# Reviewing a minibinder against a Vulcanisaeta TFIIB-type domain-containing protein

A tryptophan on one of the target's helices was the landmark of this site, which ran from hydrophobic strands across a proline-containing loop to a charged helical patch. The target was a TFIIB-type domain-containing protein from Vulcanisaeta, and the binder was a 79-residue minibinder.

Target sequence: MALQGVSCPKCGSRRITIVVSDILTFKCIDCGYTWSPNLPAQGLVHTKVGDIHWTEIKKIMEDAMNYVIKILSENVISCNDIINKVQEKYGNYLTSREILRTIINGIKRYLEEIRYKDQNKYSTLSAELNRCRELISTKD

Starting binder sequence: MSRKKPPEDYDIEDYLEEGKEIYYALADMYLNDPNLSEKERAYIKKNMYEMSGYLMVMAEFVEDKEFEKYLKRILKKLQ

Co-folded model of the target and the binder:
């Protein structure tokens, strides 16, 4: 049975099987080439400070979102200002796209907290959320 | 087949996109290939379980709700 969407990096064949090994390993039925895919199958994510286990990246992403909520509560509500602060603190661990998604998620969570408490801030941040979303779309 | 950008240039969306393709292939093999040995089935299951952990984190982060639902469904089948 051929694997959908997986092909041999040496010959292009889609006739791929697995090889029982310590890490996820594929073998091409047609040419015999073996390889391990480039993804966090070993649980590691590449960052500017090196390879970090995905559980640590999860903690960093959660910490970054809490930081976004904190600076929102301190009235740093412009998308560009939030990006600058988050980039300064987390830019060695998270890419620009990951930072933007963290900011978007933090703003969405904070909007739910203030929805019935501060209508002017709710409206302002809703517009800034849209501006942040536009930025992530243009990076593609 | 095609050349891919270097691993040092990957962000979480790149990891998720490639991981989804691998995971779909493993799930299809695990669920539908009658010729797998018990050792091969256990190996695939182990890798799917480990990949499910980080793929769920990535999917939640980018709000890929369809893949989140897919992972939850497959995890029930692995139990």
């Amino acid at each position: 049975m051929a694997l959908q969407g997986v092909s041999c990096p040496k010959c292009g064949s889609r006739r791929i099987t697995i090889v029982v090994s310590d890490i996820l390993t594929f073998k091409c039925i047609d040419c015999g080439y073996t390889w391990s895919p480039n993804l966090p199958a070993q649980g590691l994510v590449h960052t500017k400070v090196g390879d970090i286990h995905w559980t640590e990246i999860k903690k960093i992403m959660e910490d970054a979102m809490n930081y976004v909520i904190k600076i929102l509560s301190e009235n740093v509500i412009s998308c560009n200002d939030i990006i600058n602060k988050v980039q300064e603190k987390y830019g060695n661990y998270l890419t620009s796209r990951e930072i933007l998604r963290t900011i978007i998620n933090g703003i969405k969570r904070y909007l739910e907290e203030i929805r019935y408490k501060d209508q002017n801030k709710y409206s302002t941040l809703s517009a800034e959320l849209n501006r942040c979303r536009e930025l992530i779309s243009t990076k593609d | 087949m095609s050349r891919k950008k270097p691993p040092e240039d990957y962000d979480i969306e790149d990891y998720l996109e490639e991981g989804k393709e691998i995971y779909y292939a493993l799930a299809d093999m695990y669920l539908n290939d009658p010729n797998l040995s018990e050792k091969e089935r256990a190996y695939i299951k182990k890798n799917m379980y480990e990949m499910s952990g980080y793929l769920m984190v990535m999917a939640e982060f980018v709000e890929d709700k369809e893949f989140e639902k897919y992972l939850k469904r497959i995890l029930k089948k692995l139990q």

Every structure and outcome here reflects a computed view of the interface, not a laboratory measurement. Each trial mutated the current lead, initially the starting binder, and mutations were carried forward only where stated.

## The ends of the interface

Trial 1 combined Y10H, I12V, I44W and N47R. Binder Tyr10 had grazed target Asn38, while binder Ile12 had touched target Met61 and Glu98. Binder Ile44 and Asn47 had rested on target Ile18 and Leu24, respectively. The design ranked far worse, with no reliable placement on the target. Crowding by tryptophan at position 44 was one possible cause.

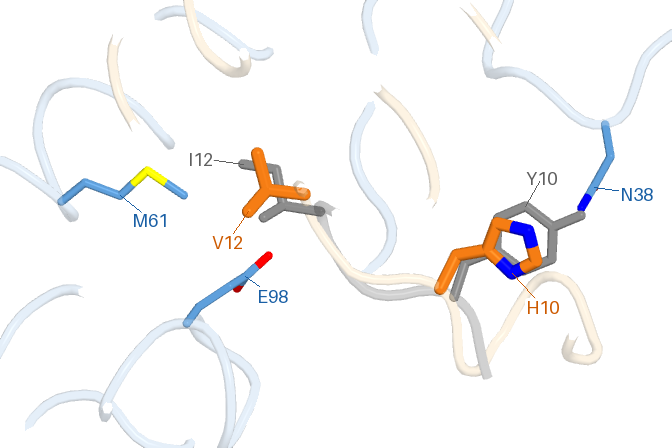
I12V and Y10H near target Asn38, Met61 and Glu98, with old side chains gray, new ones orange and target residues blue. Only one of the repeated predictions is pictured each time, with dashes for its possible hydrogen bonds; some don't hold up in repeat predictions, and the text doesn't count them.

Trial 2 made P7A, Y54F, F61V and E63M. On the target, the proline had touched Asn38, the tyrosine Pro40, Ala41 and Trp54, the phenylalanine a patch around Met61 and Arg101, and the glutamate Lys108. Predicted affinity was about unchanged. Binder Val61 still reached target Met61, and Met63 traded a salt bridge for contact with target Asn105, suggesting that neither the old ring nor that bridge was essential.

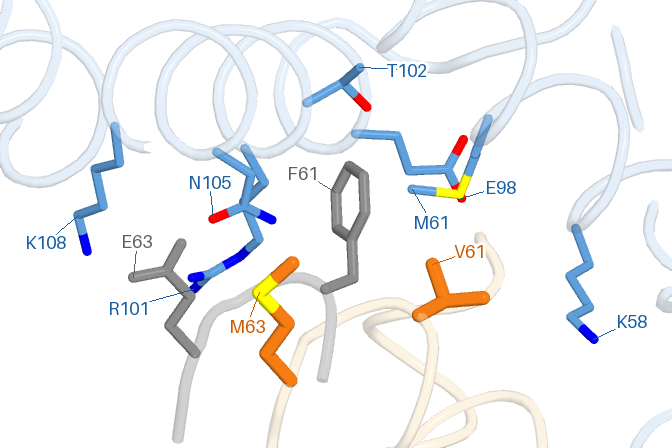
F61V and E63M beside target Met61, Arg101, Asn105 and Lys108.

## The strands and central loop

Trial 3 introduced Y43W, N47W, M51W and G53F. Binder Tyr43 had lain along target Ile18 to Ser21, hydrogen bonding to the backbone, and Asn47 had met target Leu24. Binder Met51 and Gly53 had made only glancing contacts. Predicted affinity decreased. The new rings all found target surface, but binder Tyr15 and Tyr54 lost backbone hydrogen bonds, so the added bulk may have disturbed the fit elsewhere.

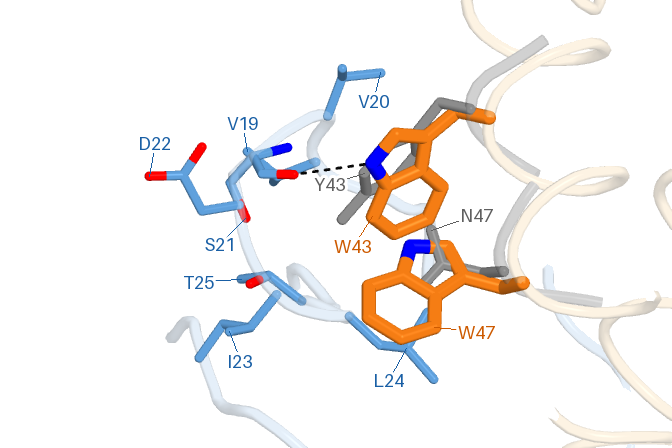
Y43W and N47W along target Val19 to Thr25.

In trial 4, P7R, E40K, Y54F and E63D replaced residues that had touched target Asn38, Ile18, the Pro40 region and Lys108, respectively. The ranking held about level. Binder Arg7 hydrogen bonded to target Asn38. Binder Phe54 stayed against target Pro40 and Trp54 without bonding to Ala41, suggesting that the ring mattered more than its hydroxyl.

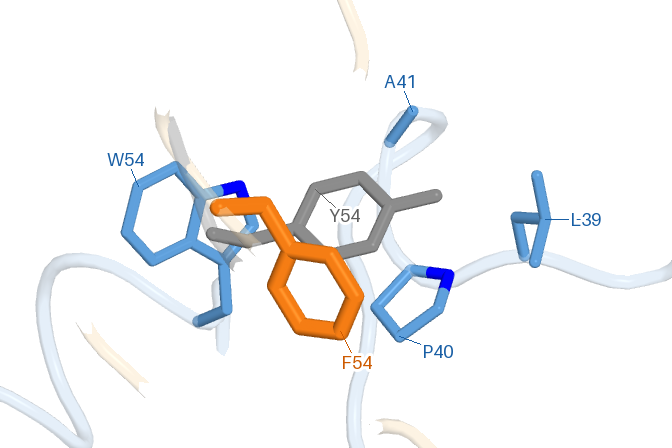
Y54F among target Pro40, Ala41 and Trp54.

Trial 5 brought together I22W, M29N, Y43M and I44W. Binder Ile22 had sat among target Phe26, Pro37 and Leu39, and the other three had shared target Ile18. This design ranked far worse and could not be placed with confidence. The tryptophans may have been too large for these snug positions, though no mutation was isolated.

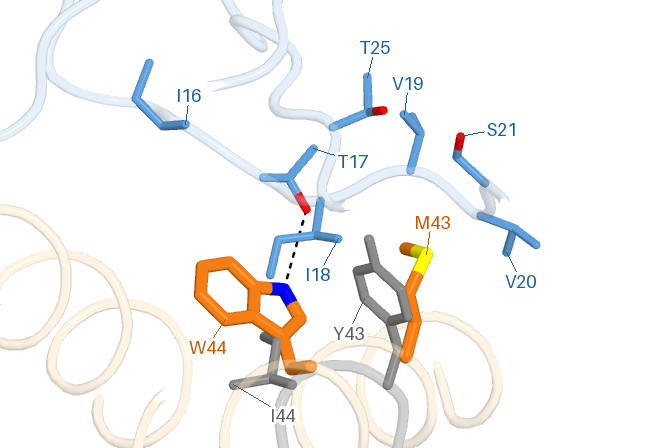
Y43M and I44W near target Ile16 to Ser21.

Trial 6 tested D28H, M29W, E40V and M51K. Binder Met29 and Glu40 had leaned on target Ile18, while Asp28 had brushed target Met1, and binder Met51 had skimmed target Leu24 and Leu39. Predicted affinity decreased sharply, leaving no trustworthy complex to inspect. A lysine charge beside leucines, or excess bulk at position 29, could have been responsible.

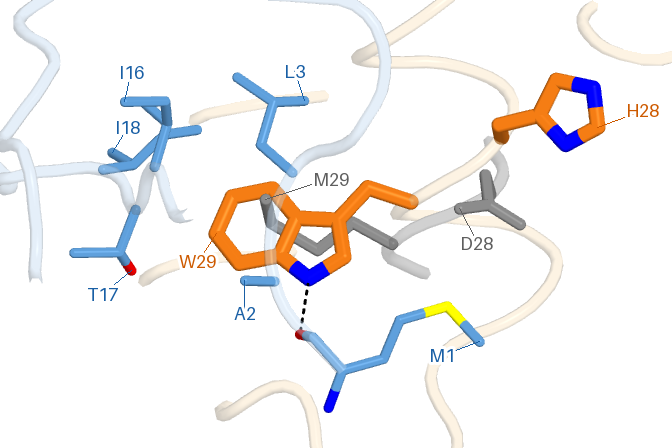
M29W and D28H near target Met1, Leu3 and Ile18.

## The charged patch and nearby loop

Trial 7 paired D11Q with E63L. Binder Asp11 had touched target Thr95 and Glu98 and formed a salt bridge with Arg97, while binder Glu63 had paired with target Lys108. The pair ranked worse. Gln11 only grazed target Thr95, and binder Leu63 had no lasting partner. Because trial 2 had tolerated losing the Lys108 bridge, removal of the aspartate was the likelier cause.

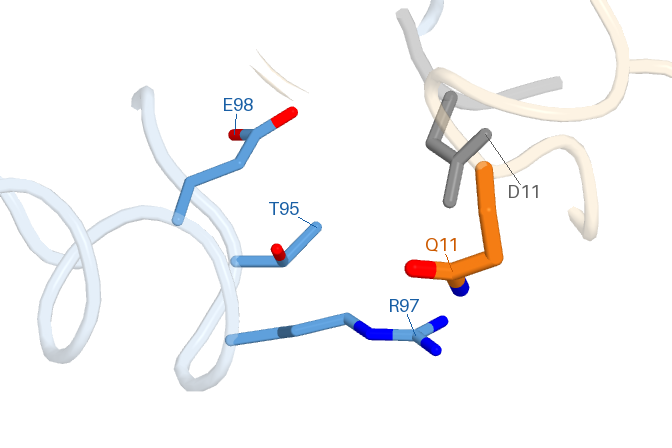
D11Q beside target Thr95, Arg97 and Glu98.

Trial 8 made Y15I and I44K. Binder Tyr15 had covered target Leu39, Pro40 and Val45 and bonded to the His46 backbone, and binder Ile44 had touched target Ile18. Predicted affinity fell steeply, and the binding arrangement was uncertain. Either losing the broad ring or placing a charge against a hydrophobic strand could explain this.

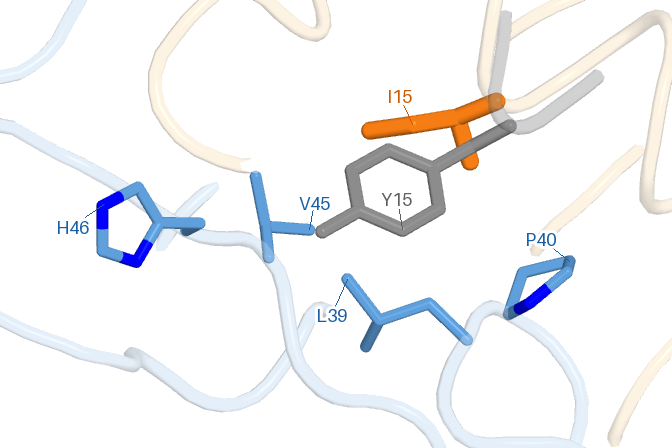
Y15I near target Leu39, Pro40, Val45 and His46.

## The hydrophobic faces of the binder helices

Trial 9 combined Y43F and V57F. Binder Tyr43 had hydrogen bonded to the backbone of target Val19, Ile23 and Thr25, and binder Val57 had touched target Trp54 and Lys58. Predicted affinity increased, and both mutations entered the current lead. Phe43 gave up those bonds but added contact with target Ile23 and Leu24, while binder Phe57 extended to target Met61. Broader nonpolar contact probably helped, although the two contributions could not be separated.

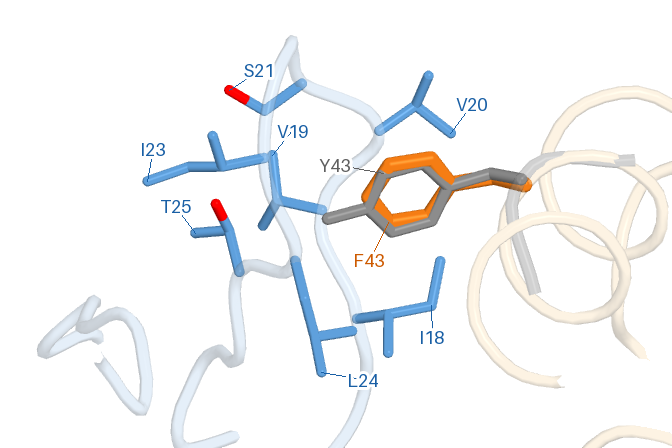
Y43F among target Ile18, Val20, Ile23 and Leu24.

Trial 10 tried Y54M and E63D. Binder Tyr54 had contacted target Pro40, Gly43 and Trp54, and binder Glu63 had bridged to target Lys108. The ranking hardly moved. Binder Met54 still spanned target Pro40 and Trp54, while binder Asp63 scarcely reached the lysine. A flexible hydrophobic chain could apparently stand in for the ring at position 54.

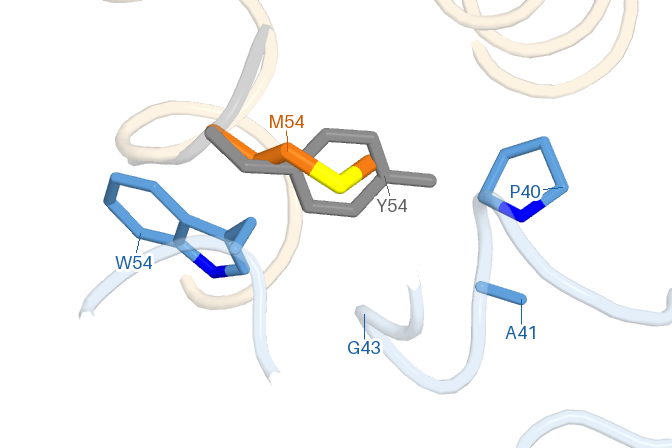
Y54M beside target Pro40, Gly43 and Trp54.

Trial 11 introduced I22V, E40K, M48L and F61L. On the target, the isoleucine had touched Phe26 and Pro37, the glutamate Ile18, and the phenylalanine Met61, Arg101, Thr102 and Asn105. The methionine had lacked a stable partner. The design ranked better and became the current lead. Val22 added target Leu39, Lys40 hydrogen bonded to target Thr17, Leu61 retained target Met61 and Arg101, and binder Leu48 stayed off the interface. The new contacts may have helped, but E40K had also appeared in the neutral trial 4, so credit belonged to the set.

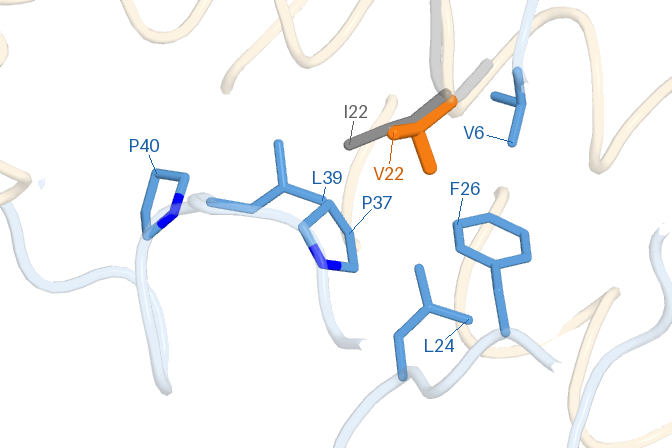
I22V among target Phe26, Pro37 and Leu39.

Trial 12 made E21K, L26A, F43Y and Y54R. The glutamate had skimmed the target's N-terminal loop, and the leucine had touched target Leu24 and Phe26. The phenylalanine had covered target Ile18, Val20 and Leu24, and the tyrosine target Pro40 and Trp54. A large decrease in predicted affinity followed. Binder Ala26 lost both partners and Arg54 lost target Pro40, although binder Tyr43 regained backbone bonds. Reduced hydrophobic coverage was the likely cost.

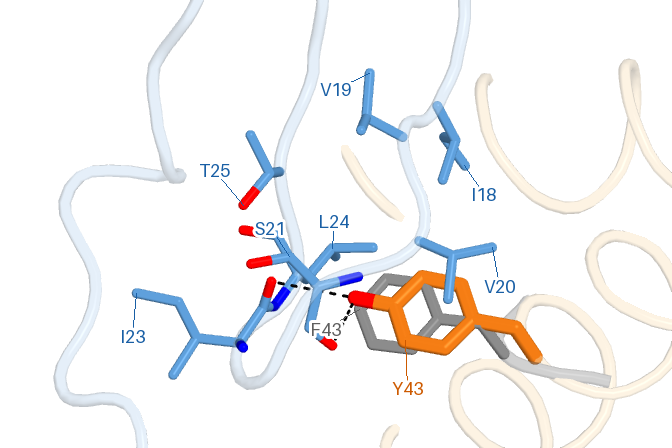
F43Y beside target Ile18, Val20, Ser21 and Leu24.

## The target's helical face

In trial 13, the mutations were I12Y and F57R. Binder Ile12 had touched target Glu98 and bonded to it through the backbone, while binder Phe57 had lain against target Trp54, Lys58 and Met61. The result ranked far worse. Tyr12 met target Thr95 instead, and binder Arg57 held no stable contact. Arginine probably suited this largely nonpolar surface beside a lysine poorly, though Tyr12 may also have contributed.

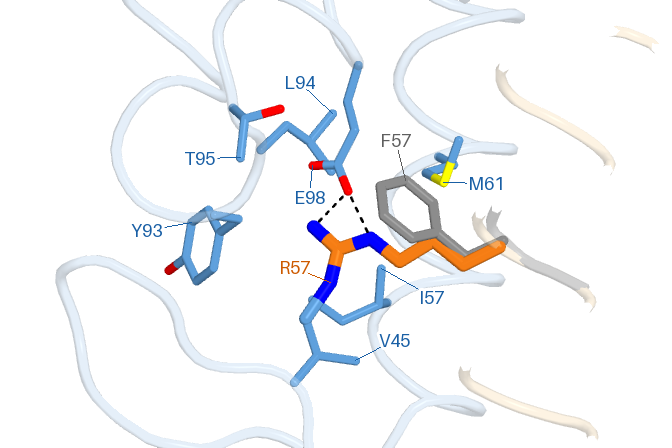
F57R, with the old binder laid onto the new pose, near target Ile57, Met61 and Glu98.

Trial 14 combined E13N, D14A, F57H and L61V. Both acids had formed salt bridges with target Arg97, the glutamate also with Arg101, and binder Phe57 and Leu61 had shared target Met61. Predicted affinity decreased greatly, and the binder shifted. Those bridges vanished, and binder His57 and Val61 moved to target Glu98. Losing charge pairing and hydrophobic anchoring together probably let this end slide.

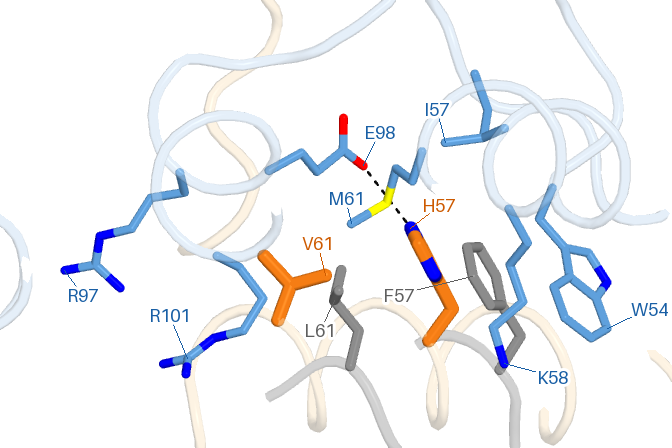
F57H and L61V near target Trp54, Met61, Arg97 and Glu98.

## The central loop and the binder's N-terminal region

Trial 15 tested Y15F and A25Y. Binder Tyr15 had touched target Asn38 to Pro40 and Val45, and binder Ala25 had met target Val6. Predicted affinity stayed much the same. Phe15 kept the tyrosine's contacts, suggesting that the hydroxyl was dispensable. Binder Tyr25 reached target Phe26 and the Ile16 backbone, but binder Leu26 lost that phenylalanine, perhaps cancelling the gain.

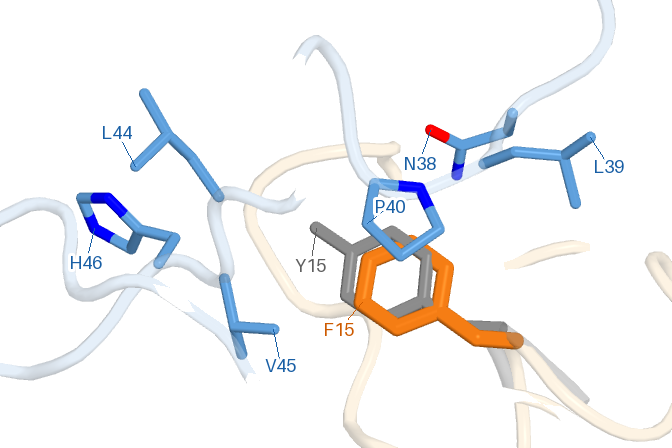
Y15F against target Asn38, Leu39, Pro40 and Val45.

Trial 16 made K4R, D9E, K46R and E50F, all at positions without a persistent target contact. The design ranked better, and all four joined the current lead. Binder Arg4 hydrogen bonded to the backbone of target Ser36 and lay against Asn38, while binder Phe50 met target Gln42. The other two remained unengaged, so extending the rim of the interface was a plausible explanation.

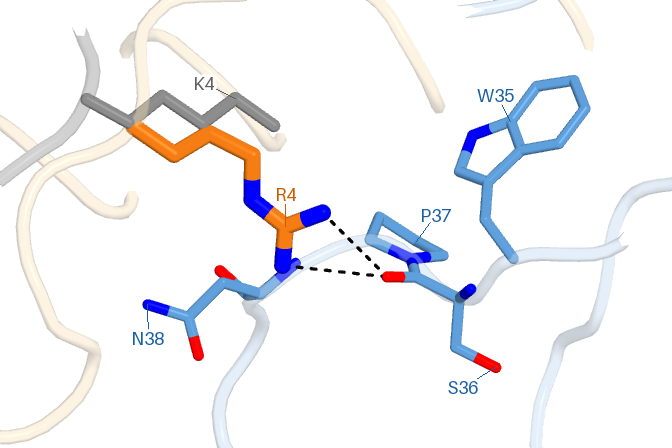
K4R beside target Ser36, Pro37 and Asn38.

Trial 17 paired E8L with E18L. Binder Glu8 had brushed target His46, whereas binder Glu18 had followed target Pro37 to Leu39 and bonded to the Asn38 backbone. The ranking was far worse. Leu18 touched target Leu3 and Leu39, but binder Pro7, Tyr10 and Tyr15 all lost target Asn38. A leucine side chain cannot hydrogen bond, which may have loosened the hold on this loop.

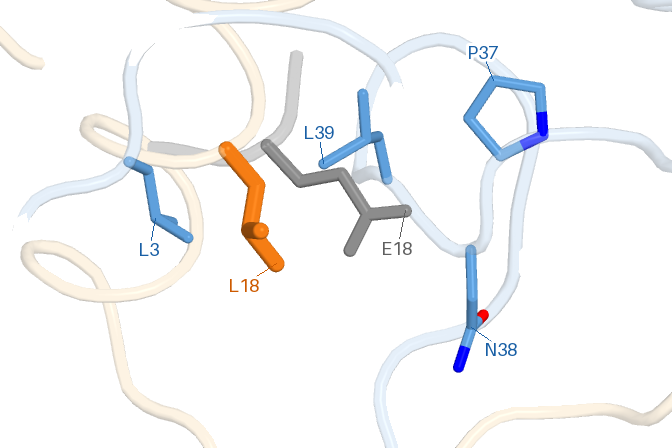
E18L near target Leu3, Pro37, Asn38 and Leu39.

Trial 18 introduced D11A and E18R. Binder Asp11 had bonded to target Thr95 and Arg97, and binder Glu18 had held the target's Asn38 backbone. Predicted affinity dropped by a wide margin. Ala11 touched target Arg97 without a salt bridge, and binder Arg18 found no steady partner. Together with trials 7 and 17, this suggested that both acids mattered.

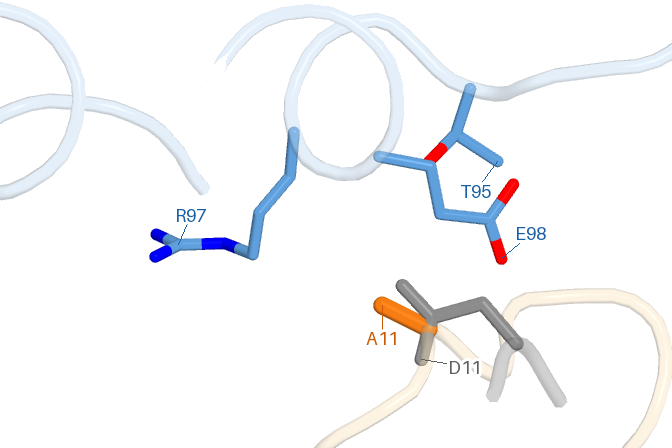
D11A beside target Thr95, Arg97 and Glu98.

Trial 19 combined R4L, E8K, D28N and F43A. On the target, the arginine had engaged Ser36 and Asn38, the glutamate had grazed His46, and the phenylalanine had covered Ile18, Val20 and Leu24. The aspartate had been unengaged. This variant ranked far worse. Binder Leu4 and Lys8 made no lasting contact, Asn28 met target Met1, and binder Ala43 only brushed target Val20. Weakened holds on both loop and strands were the likely reason.

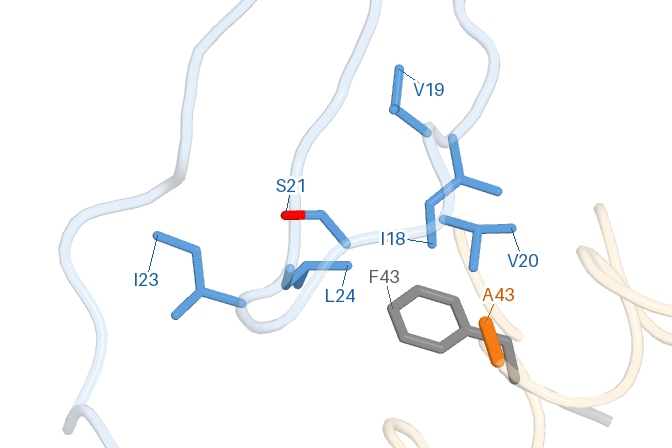
F43A near target Ile18, Val20 and Leu24.

## The whole interface

The best design came from trial 16. It carried K4R, D9E, I22V, E40K, Y43F, K46R, M48L, E50F, V57F and F61L, ranked far better than the start, and had a confidently predicted interface.

Final binder sequence: MSRRKPPEEYDIEDYLEEGKEVYYALADMYLNDPNLSEKKRAFIKRNLYFMSGYLMFMAELVEDKEFEKYLKRILKKLQ

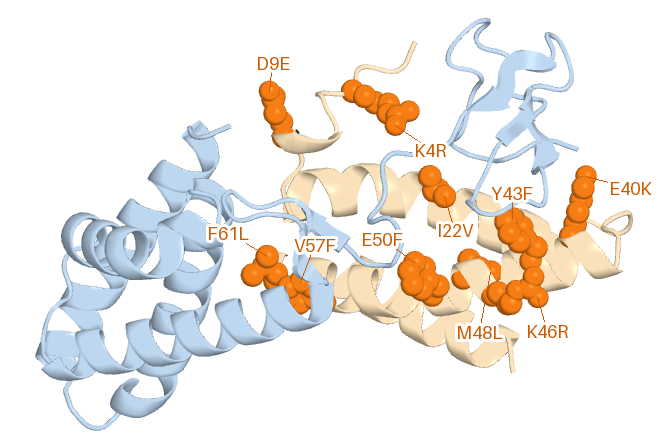
The final complex, with the target pale blue, the binder pale orange and side chains that differ from the start as orange spheres.

The predictions favored a long hydrophobic face, although mutations always came in groups and individual roles remained inferences. Phenylalanine suited binder position 43, over target Ile18, Val20 and Leu24, and position 57, against target Trp54 and Met61. Aliphatic residues suited binder positions 22, 26, 44 and 61, an aromatic ring suited 15, and position 54 accepted tyrosine, phenylalanine or methionine.

The favored polar anchors were acids at binder positions 11, 13 and 14 facing the target's Arg97 and Arg101 patch, with binder Glu18 and Arg4 bonding to the central loop's backbone. Designs ranked worse when they stripped these anchors, cut position 26 or 43 to alanine, put tryptophan at 44, or placed a positive charge at 44, 51, 54 or 57.